The target is a DNA-binding response regulator from Sphingomonadales, and the sequence shown may be just one domain of it. The binding site spans helices and loops and mixes hydrophobic side chains with charged ones.

Target sequence: MSTHHRILIVDDHPITQSGLRLLFAGQERFLVVGTLDRGATVNAFVQSQPVDLVILDLNMPDVRGINVLAEIIGSRDMTVIILTGETHYGEVDYALKLGARAVVSKADPPREILAACDAALAGDIYISPHMREALGKYRQPPVTLSSRQMAILHYLAQGESNKEIAYRLSIAQPTVSFHIAELRRKLDVTHNRKIVDRAHELNLL

The binder is a nanobody that starts as: QLQLVESGGGLVQAGGSMRLSCAASRNISDMRAGWHRQAPGKQRELVAKIFDSKPFTADSVKGRFTISRDNTKNTVYLQMNSLKVEDTAVYYCAAFDFEDLEWYWGQGTQVTVSS

A model of the two together, with the target as the first chain:
């Protein structure tokens, strides 16, 4: 076994490459074994010498980084960290499902890259704070509920039935049912029983 | 909310076998499921994981431990063979949900391997 984790950096920006080399130079447990500025050469590199971890930018000029990821994970279960800007969030979601073990934003503090490396090498999945926030906004835009819908949601959270809610709000039961259907649509759930849980996830309760 | 409940732990002789089970409160077939362990005074470490029917086991238990899942029961298993005293730890079931980007953890079950 190596006494270092061997890191390949794949990013077409020289400033990013230099910043990452400096970051890892201060860390005895890591050794940068290469930097590549084109995606097409990545698979040949990892097949020609030992690499424990790849830091991969999804935005490269020659090929889509997501295709590079699929190639190197599919052949050898490579540990891959996505380091990218705040674009292509759909590709970031897909990268995680393909088997990327971490996602870090270029806007994150450099220490997040080190944390991502440690977690990924341990077999965990790491998503940096900036990437978590950005993916949250991408996936789930803000939801606006009417005052009546907020009131109905409040009583649903207390476990009240449609009949009880209708009584509390002095409205007809079919009106309650209509608003609950709107809550399902706005909260993107298919069953009434999920409304309250989803509302908690979105900080509406 | 997702709840994970481990079972099957206990005391076993070195060289013996044990199967841990993790029952999930809802469908987790689209999540990365796994087992981690924490020995006294040690950091928690990954033991095995499974996603999209692709298992992985840590080098320290490779060839001895096998992860599997039963999609019809929302249950994840860890088969542990050729147990060693070093395997003594609290074993935690964990799942990563790609939809909310959160880890969910069980309470843990003690596995004690006696010589």
């Amino acid at each position: 076994m190596s006494t270092h984790h061997r890191i390949l950096i794949v990013d077409d920006h020289p400033i990013t490459q230099s910043g990452l080399r400096l970051l890892f130079a201060g860390q005895e447990r890591f050794l940068v074994v290469g930097t590549l500025d084109r995606g097409a050469t990545v698979n040949a590199f990892v097949q020609s010498q030992p690499v424990d971890l790849v830091i991969l930018d999804l935005n490269m000029p020659d090929v889509r980084g997501i295709n590079v990821l699929a190639e190197i994970i599919g052949s050898r279960d490579m540990t891959v960290i996505i380091l990218t800007g705040e674009t292509h969030y759909g590709e970031v979601d897909y990268a995680l499902k393909l088997g990327a073990r971490a996602v870090v934003s270029k806007a994150d503090p450099p220490r997040e890259i080190l944390a991502a490396c440690d977690a990924a090498l341990a077999g965990d999945i790491y998503i940096s704070p900036h990437m978590r926030e950005a993916l949250g906004k991408y996936r789930q835009p803000p939801v606006t509920l009417s005052s009546r819908q907020m009131a109905i949601l409040h009583y649903l959270a207390q476990g009240e039935s449609n009949k009880e809610i209708a009584y509390r709000l002095s409205i007809a039961q079919p009106t309650v049912s209509f608003h609950i259907a709107e809550l399902r649509r706005k909260l993107d759930v298919t069953h009434n029983r999920k409304i309250v849980d989803r509302a908690h996830e979105l900080n509406l309760l | 909310q997702l709840q994970l409940v481990e079972s099957g732990g206990g005391l076993v002789q070195a060289g013996g076998s044990m199967r841990l089970s993790c029952a999930a409160s809802r469908n987790i077939s689209d999540m990365r499921a796994g087992w981690h362990r924490q020995a006294p005074g040690k950091q928690r470490e990954l033991v095995a994981k499974i996603f999209d029917s692709k298992p992985f086991t840590a080098d320290s238990v490779k060839g001895r431990f096998t992860i599997s899942r039963d999609n019809t029961k929302n249950t994840v298993y860890l088969q542990m063979n050729s147990l060693k005293v070093e395997d003594t730890a609290v074993y935690y079931c964990a799942a990563f949900d790609f939809e909310d980007l959160e880890w969910y953890w069980g309470q843990g079950t003690q596995v004690t391997v006696s010589s």

On the target, Leu96, Lys97, Ala122, Arg132, Leu135 and Arg139 lie in helices, while Asp77, Arg101, Gly123, Asp124, Ile125 and Ile127 lie in loops. Numbering runs sequentially along each chain and follows no antibody scheme. All structures and outcomes here come from computation, and none is measured in an experiment. Each trial alters the best design so far, called the working design, and is compared with it.

What happens when the binder takes the changes Phe51 to Tyr in CDR2 and Trp103 to Tyr in CDR3?

Predicted binding is stronger, and both changes enter the working design. Tyr51 rests against target Lys97, as the phenylalanine does. Tyr103 stays against target Asp124 and Ile125 but lacks the tryptophan's hydrogen bond to the Ile125 backbone, while binder framework residue His36 gains contact with target Gly123. A smaller ring may let this target loop settle differently, though neither change can be credited alone.

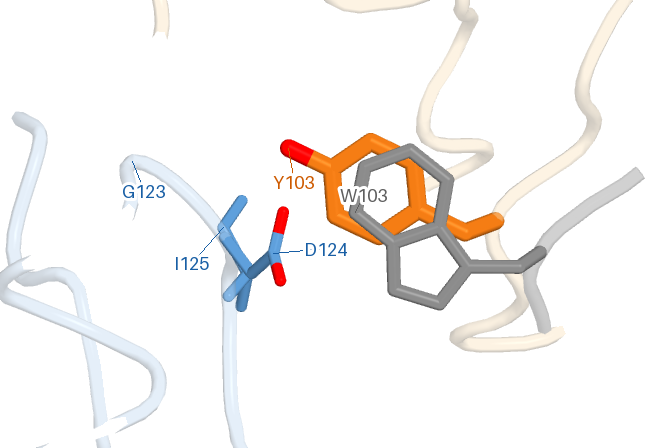
Trp103 to Tyr beside target Gly123, Asp124 and Ile125, with the old side chain gray, the new one orange and target residues blue. In every panel, a dashed line is a polar contact in that particular model; the text follows the consensus of the predictions, so the two can differ.

What about Arg32 to Glu in CDR1, together with Tyr103 to Phe?

The result is a better predicted binder, and both changes are kept. Arg32 touches target Ile125, whereas Glu32 forms a salt bridge with target Arg101. An acid plausibly suits this spot, since binder Lys49 also brings positive charge near that arginine. Phe103 still meets target Asp124 and Ile125 without a hydroxyl. Elsewhere, binder Leu46 takes over from His36 at target Gly123, and binder Glu99 gains a backbone hydrogen bond to target Arg139, so the gain may have several sources.

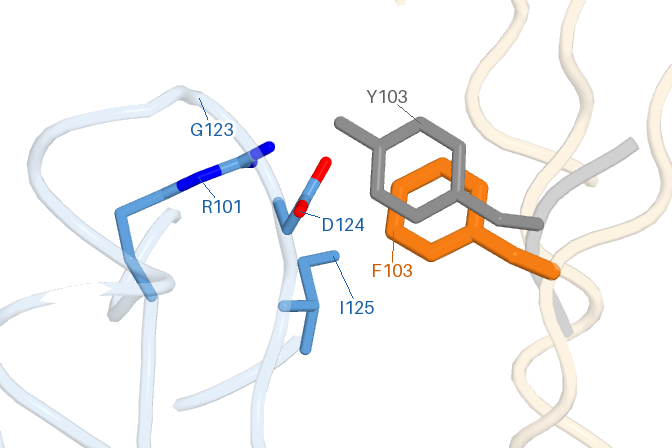
Tyr103 to Phe, shown with target Arg101, Gly123, Asp124 and Ile125.

How does the design respond to Glu99 to Arg and Leu101 to Thr, both in CDR3?

Predicted binding is far weaker, and the working design stands. The variant cannot be placed reliably on the target, so only the old contacts offer clues. Leu101 nestles against target Ile127, Leu135 and Arg139, which a shorter, polar threonine probably covers poorly. Arg99 would also bring positive charge near target Arg139.

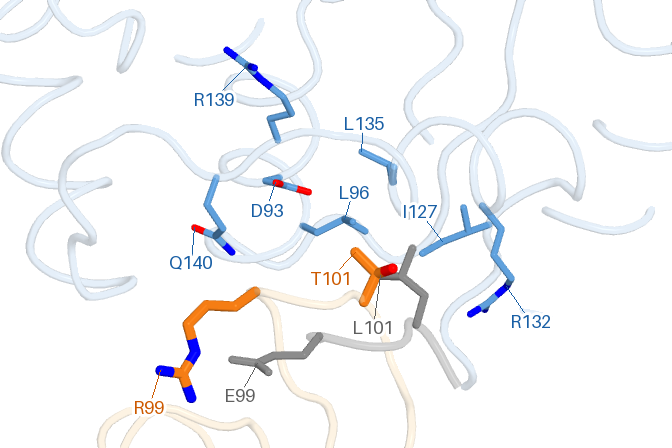
Leu101 to Thr and Glu99 to Arg near target Ile127, Arg132, Leu135 and Arg139.

What if Tyr51 to Phe is paired with Glu99 to Asp?

The pair is predicted to be about neutral and is not adopted. Either ring at binder position 51 lies against target Lys97. Asp99 retains the hydrogen bond to target Arg139, which runs through the backbone and so may care little about the length of the acid.

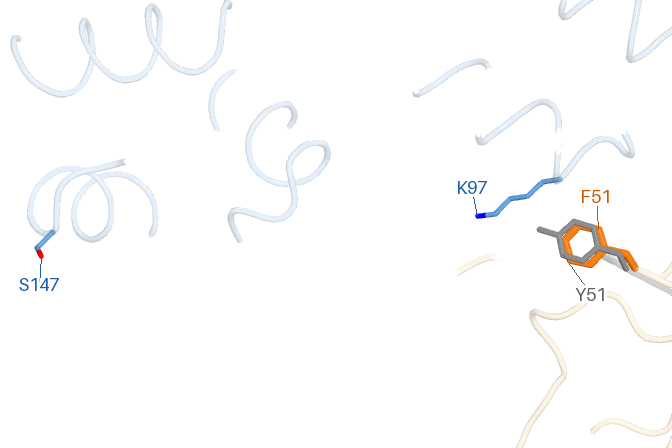
Tyr51 to Phe with target Lys97 and Ser147.

What comes of Phe56 to Ser in CDR2 and Glu102 to Pro in CDR3?

The predicted effect is strongly negative, and the variant is set aside. Ser56 replaces the ring's contact with target Asp77 by a hydrogen bond. Glu102 makes a salt bridge with target Arg132, but Pro102 only grazes that residue. Proline removes the charge and may also constrain the loop, although this trial cannot separate the two changes.

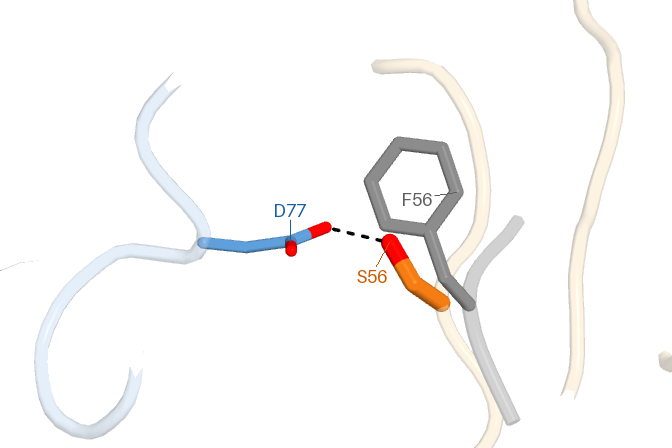
Phe56 to Ser next to target Asp77.

How do the CDR3 changes Phe96 to Arg and Phe103 to Met fare?

They make a much poorer predicted binder, with no dependable bound structure, and are dropped. In the working design both rings lean on target Ile125, and Phe103 also meets target Asp124. A charged arginine and a flexible methionine probably make a worse cover for that hydrophobic isoleucine.

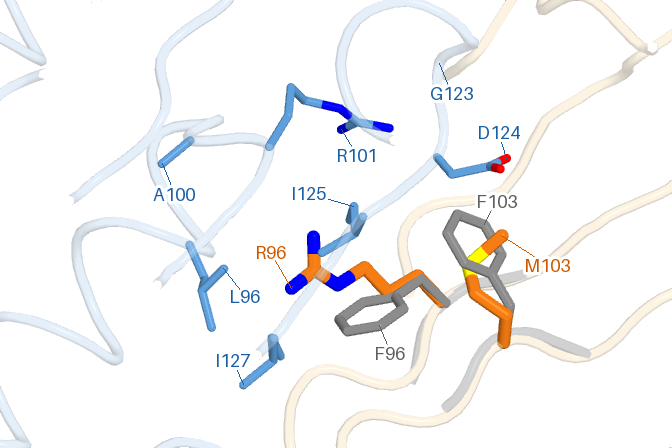
Phe96 to Arg and Phe103 to Met, laid onto the working design's pose near target Asp124 and Ile125.

What is the effect of Glu99 to Trp with Leu101 to Phe?

The pair is expected to hurt and is not kept. Trp99 preserves the backbone hydrogen bond to target Arg139 and adds packing against it. Phe101 retains the leucine's contacts, including a backbone hydrogen bond to target Arg132, and now presses against that arginine too. These contacts do not explain the decline, but they show that touching more of the target need not improve a design.

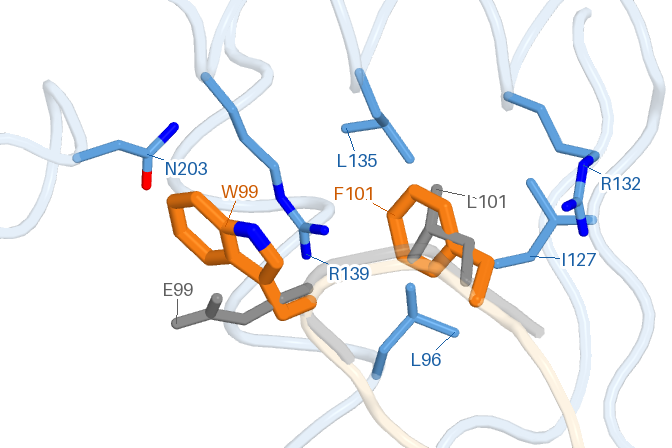
Leu101 to Phe and Glu99 to Trp among target Ile127, Arg132, Leu135 and Arg139.

What if Phe96 to Arg comes with Phe103 to Tyr?

Predicted binding is much weaker, so neither change is retained. The variant's position is uncertain, leaving the fate of the contacts with target Asp124 and Ile125 unknown. Because Tyr103 is tolerated in an earlier working design, suspicion falls on Arg96, which would put a charge beside the target's isoleucine.

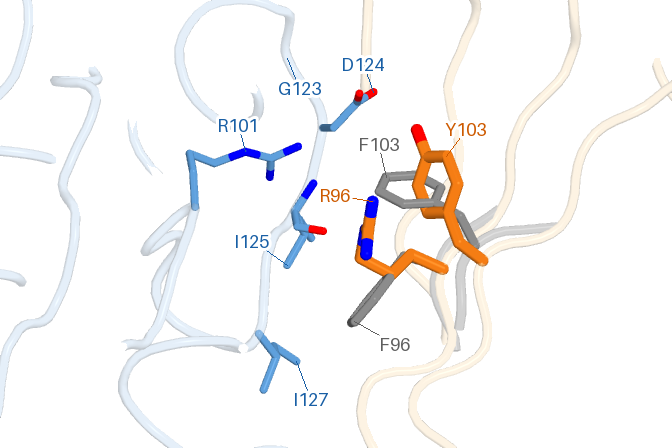
Phe103 to Tyr and Phe96 to Arg, overlaid on the working design's pose with target Gly123, Asp124 and Ile125.

Where do Phe98 to Lys and Leu101 to Glu, both in CDR3, lead?

They are predicted to be highly deleterious and are discarded. Phe98 ordinarily lies against target Leu96 and Lys97, and Leu101 against target Ile127, Leu135 and Arg139. No trustworthy arrangement emerges for the variant, but charged groups seem ill suited to these partly hydrophobic surfaces, and Lys98 could also be repelled by target Lys97.

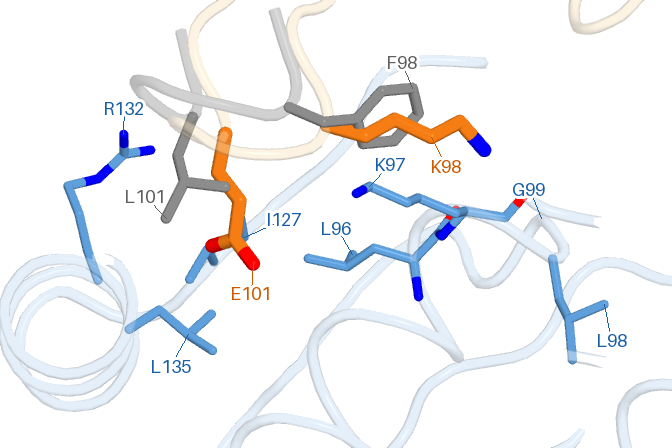
Leu101 to Glu and Phe98 to Lys, placed on the working design's pose beside target Leu96, Lys97, Ile127 and Leu135.

What does combining Tyr51 to Phe and Phe56 to Ser do?

The predicted effect is positive, and this becomes the working design. Phe51 keeps the contact with target Lys97, while Ser56 hydrogen bonds to target Asp77 where a ring formerly rests. A small hydroxyl-bearing residue is a plausible partner for a carboxylate, though neither change is tried alone. Since serine is acceptable here, Pro102 looks the likelier cause of the earlier loss with Ser56.

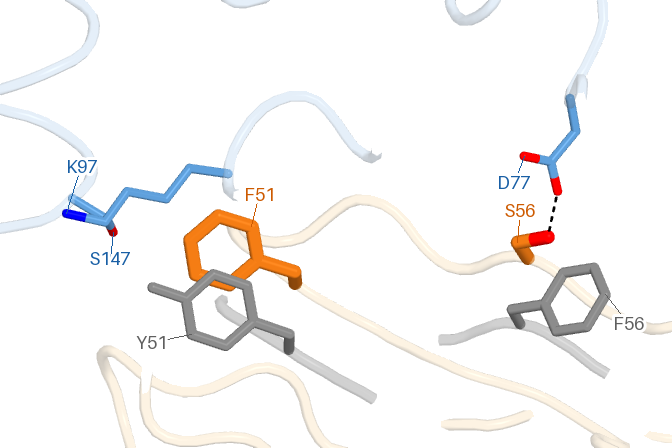
Tyr51 to Phe and Phe56 to Ser with target Asp77, Lys97 and Ser147.

How about Lys49 to Asp in CDR2, along with Phe98 to Trp?

This is a far poorer predicted binder, and the working design is unchanged. Lys49 sits against target Arg101 despite their like charges, so an acid looks attractive, yet the variant has no reliable placement. Aspartate may be too short to keep that packing, or tryptophan too bulky for the spot beside target Leu96 and Lys97.

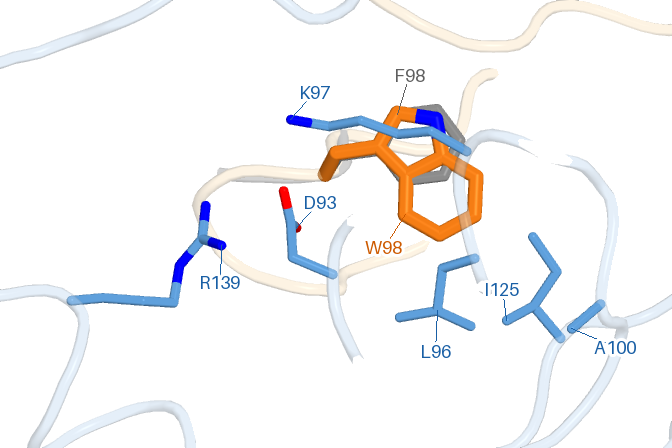
Phe98 to Trp, superimposed on the working design's pose near target Leu96, Lys97 and Arg139.

What follows from Glu99 to Asp and Phe103 to Tyr?

Predicted binding is essentially unchanged, and Glu99 and Phe103 stay. Asp99 holds the backbone hydrogen bond to target Arg139. Tyr103 keeps the packing with target Asp124 and Ile125 and adds a hydrogen bond to the Ile125 backbone, while binder Phe98 also reaches that isoleucine. The additions bring no clear benefit, perhaps because the new bond only replaces one to water.

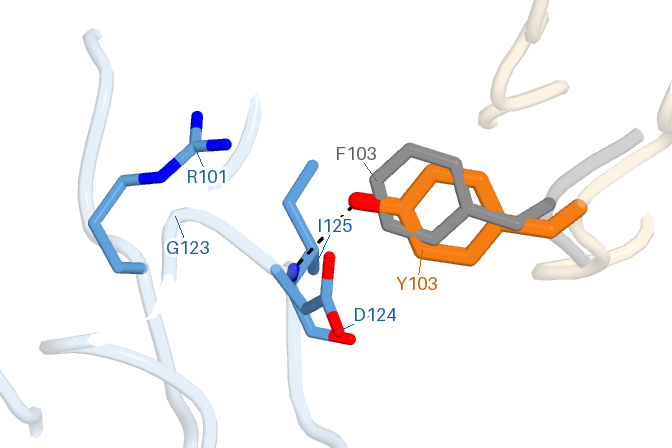
Phe103 to Tyr alongside target Arg101, Gly123, Asp124 and Ile125.

How does the binder fare with Glu32 to His and Leu101 to Ile?

These changes are expected to hurt badly and are left out. The bound arrangement is unresolved, but a mostly neutral histidine is unlikely to replace the salt bridge from Glu32 to target Arg101. Isoleucine remains hydrophobic, yet it branches closer to the backbone and may fit target Ile127 and Leu135 less well than leucine.

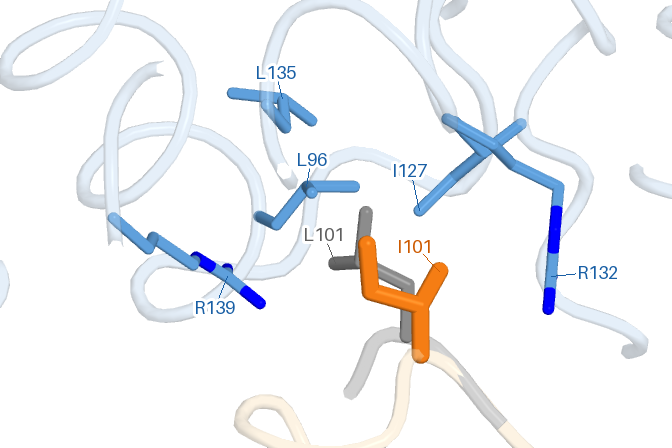
Leu101 to Ile with target Ile127, Arg132, Leu135 and Arg139.

What results from Phe51 to Trp and Phe96 to Ala?

The predicted effect is large and negative, and neither change is carried forward. With no credible complex to inspect, the reasons are inferred. Alanine removes most of the side chain that meets target Ile125, while tryptophan may crowd target Lys97, where both smaller rings fit.

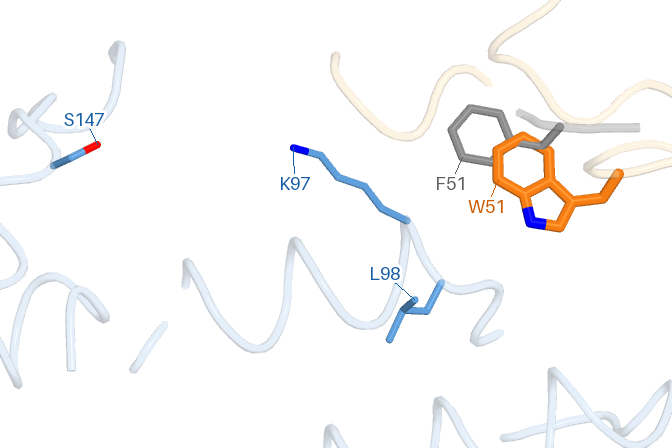
Phe51 to Trp near target Lys97, Leu98 and Ser147.

What happens with Glu32 to Ile and Phe96 to Leu?

Predicted binding is far weaker, and the working design stays. The variant's placement is again doubtful. Ile32 cannot form the salt bridge with target Arg101, and Leu96 may not match the broad face that phenylalanine offers target Ile125. Either change, or both, could be responsible.

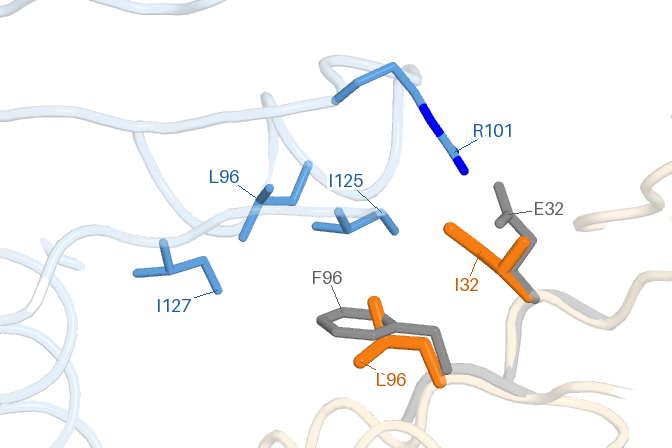
Glu32 to Ile and Phe96 to Leu, laid onto the working design's pose with target Arg101 and Ile125.

Which design comes out best overall?

It carries Arg32 to Glu, Phe56 to Ser and Trp103 to Phe, with position 51 back at phenylalanine. It is a far better predicted binder than the start, and its modelled interface is moderately confident.

Final sequence: QLQLVESGGGLVQAGGSMRLSCAASRNISDMEAGWHRQAPGKQRELVAKIFDSKPSTADSVKGRFTISRDNTKNTVYLQMNSLKVEDTAVYYCAAFDFEDLEFYWGQGTQVTVSS

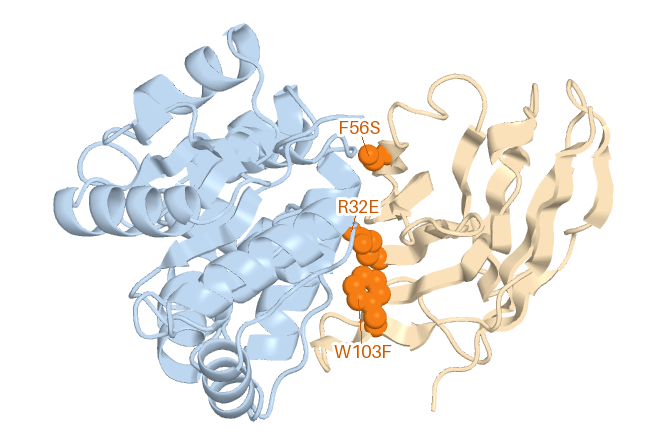
The whole final complex, with the target pale blue, the binder pale orange and the side chains that differ from the start as orange spheres.

What, then, does this target want from a binder?

The predictions favor a hydrophobic CDR3 face: Phe96 and Phe103 on target Ile125, Phe98 on target Leu96 and Lys97, and Leu101 on target Ile127 and Leu135. Around it they favor polar partners, with acids at binder positions 32 and 102 for target Arg101 and Arg132, and serine at 56 for target Asp77. Binder positions 51 and 103 appear to accept Phe or Tyr, and position 99 either acid.

The predictions disfavor variants that put charged or polar residues on the hydrophobic face, shrink Phe96, reshape Leu101, remove the salt-bridging acids or bring tryptophan to 51, 98 or 99. Arg99 and Asp49 also appear only in poorer variants. Because every change comes in a pair, each single-position preference remains an inference.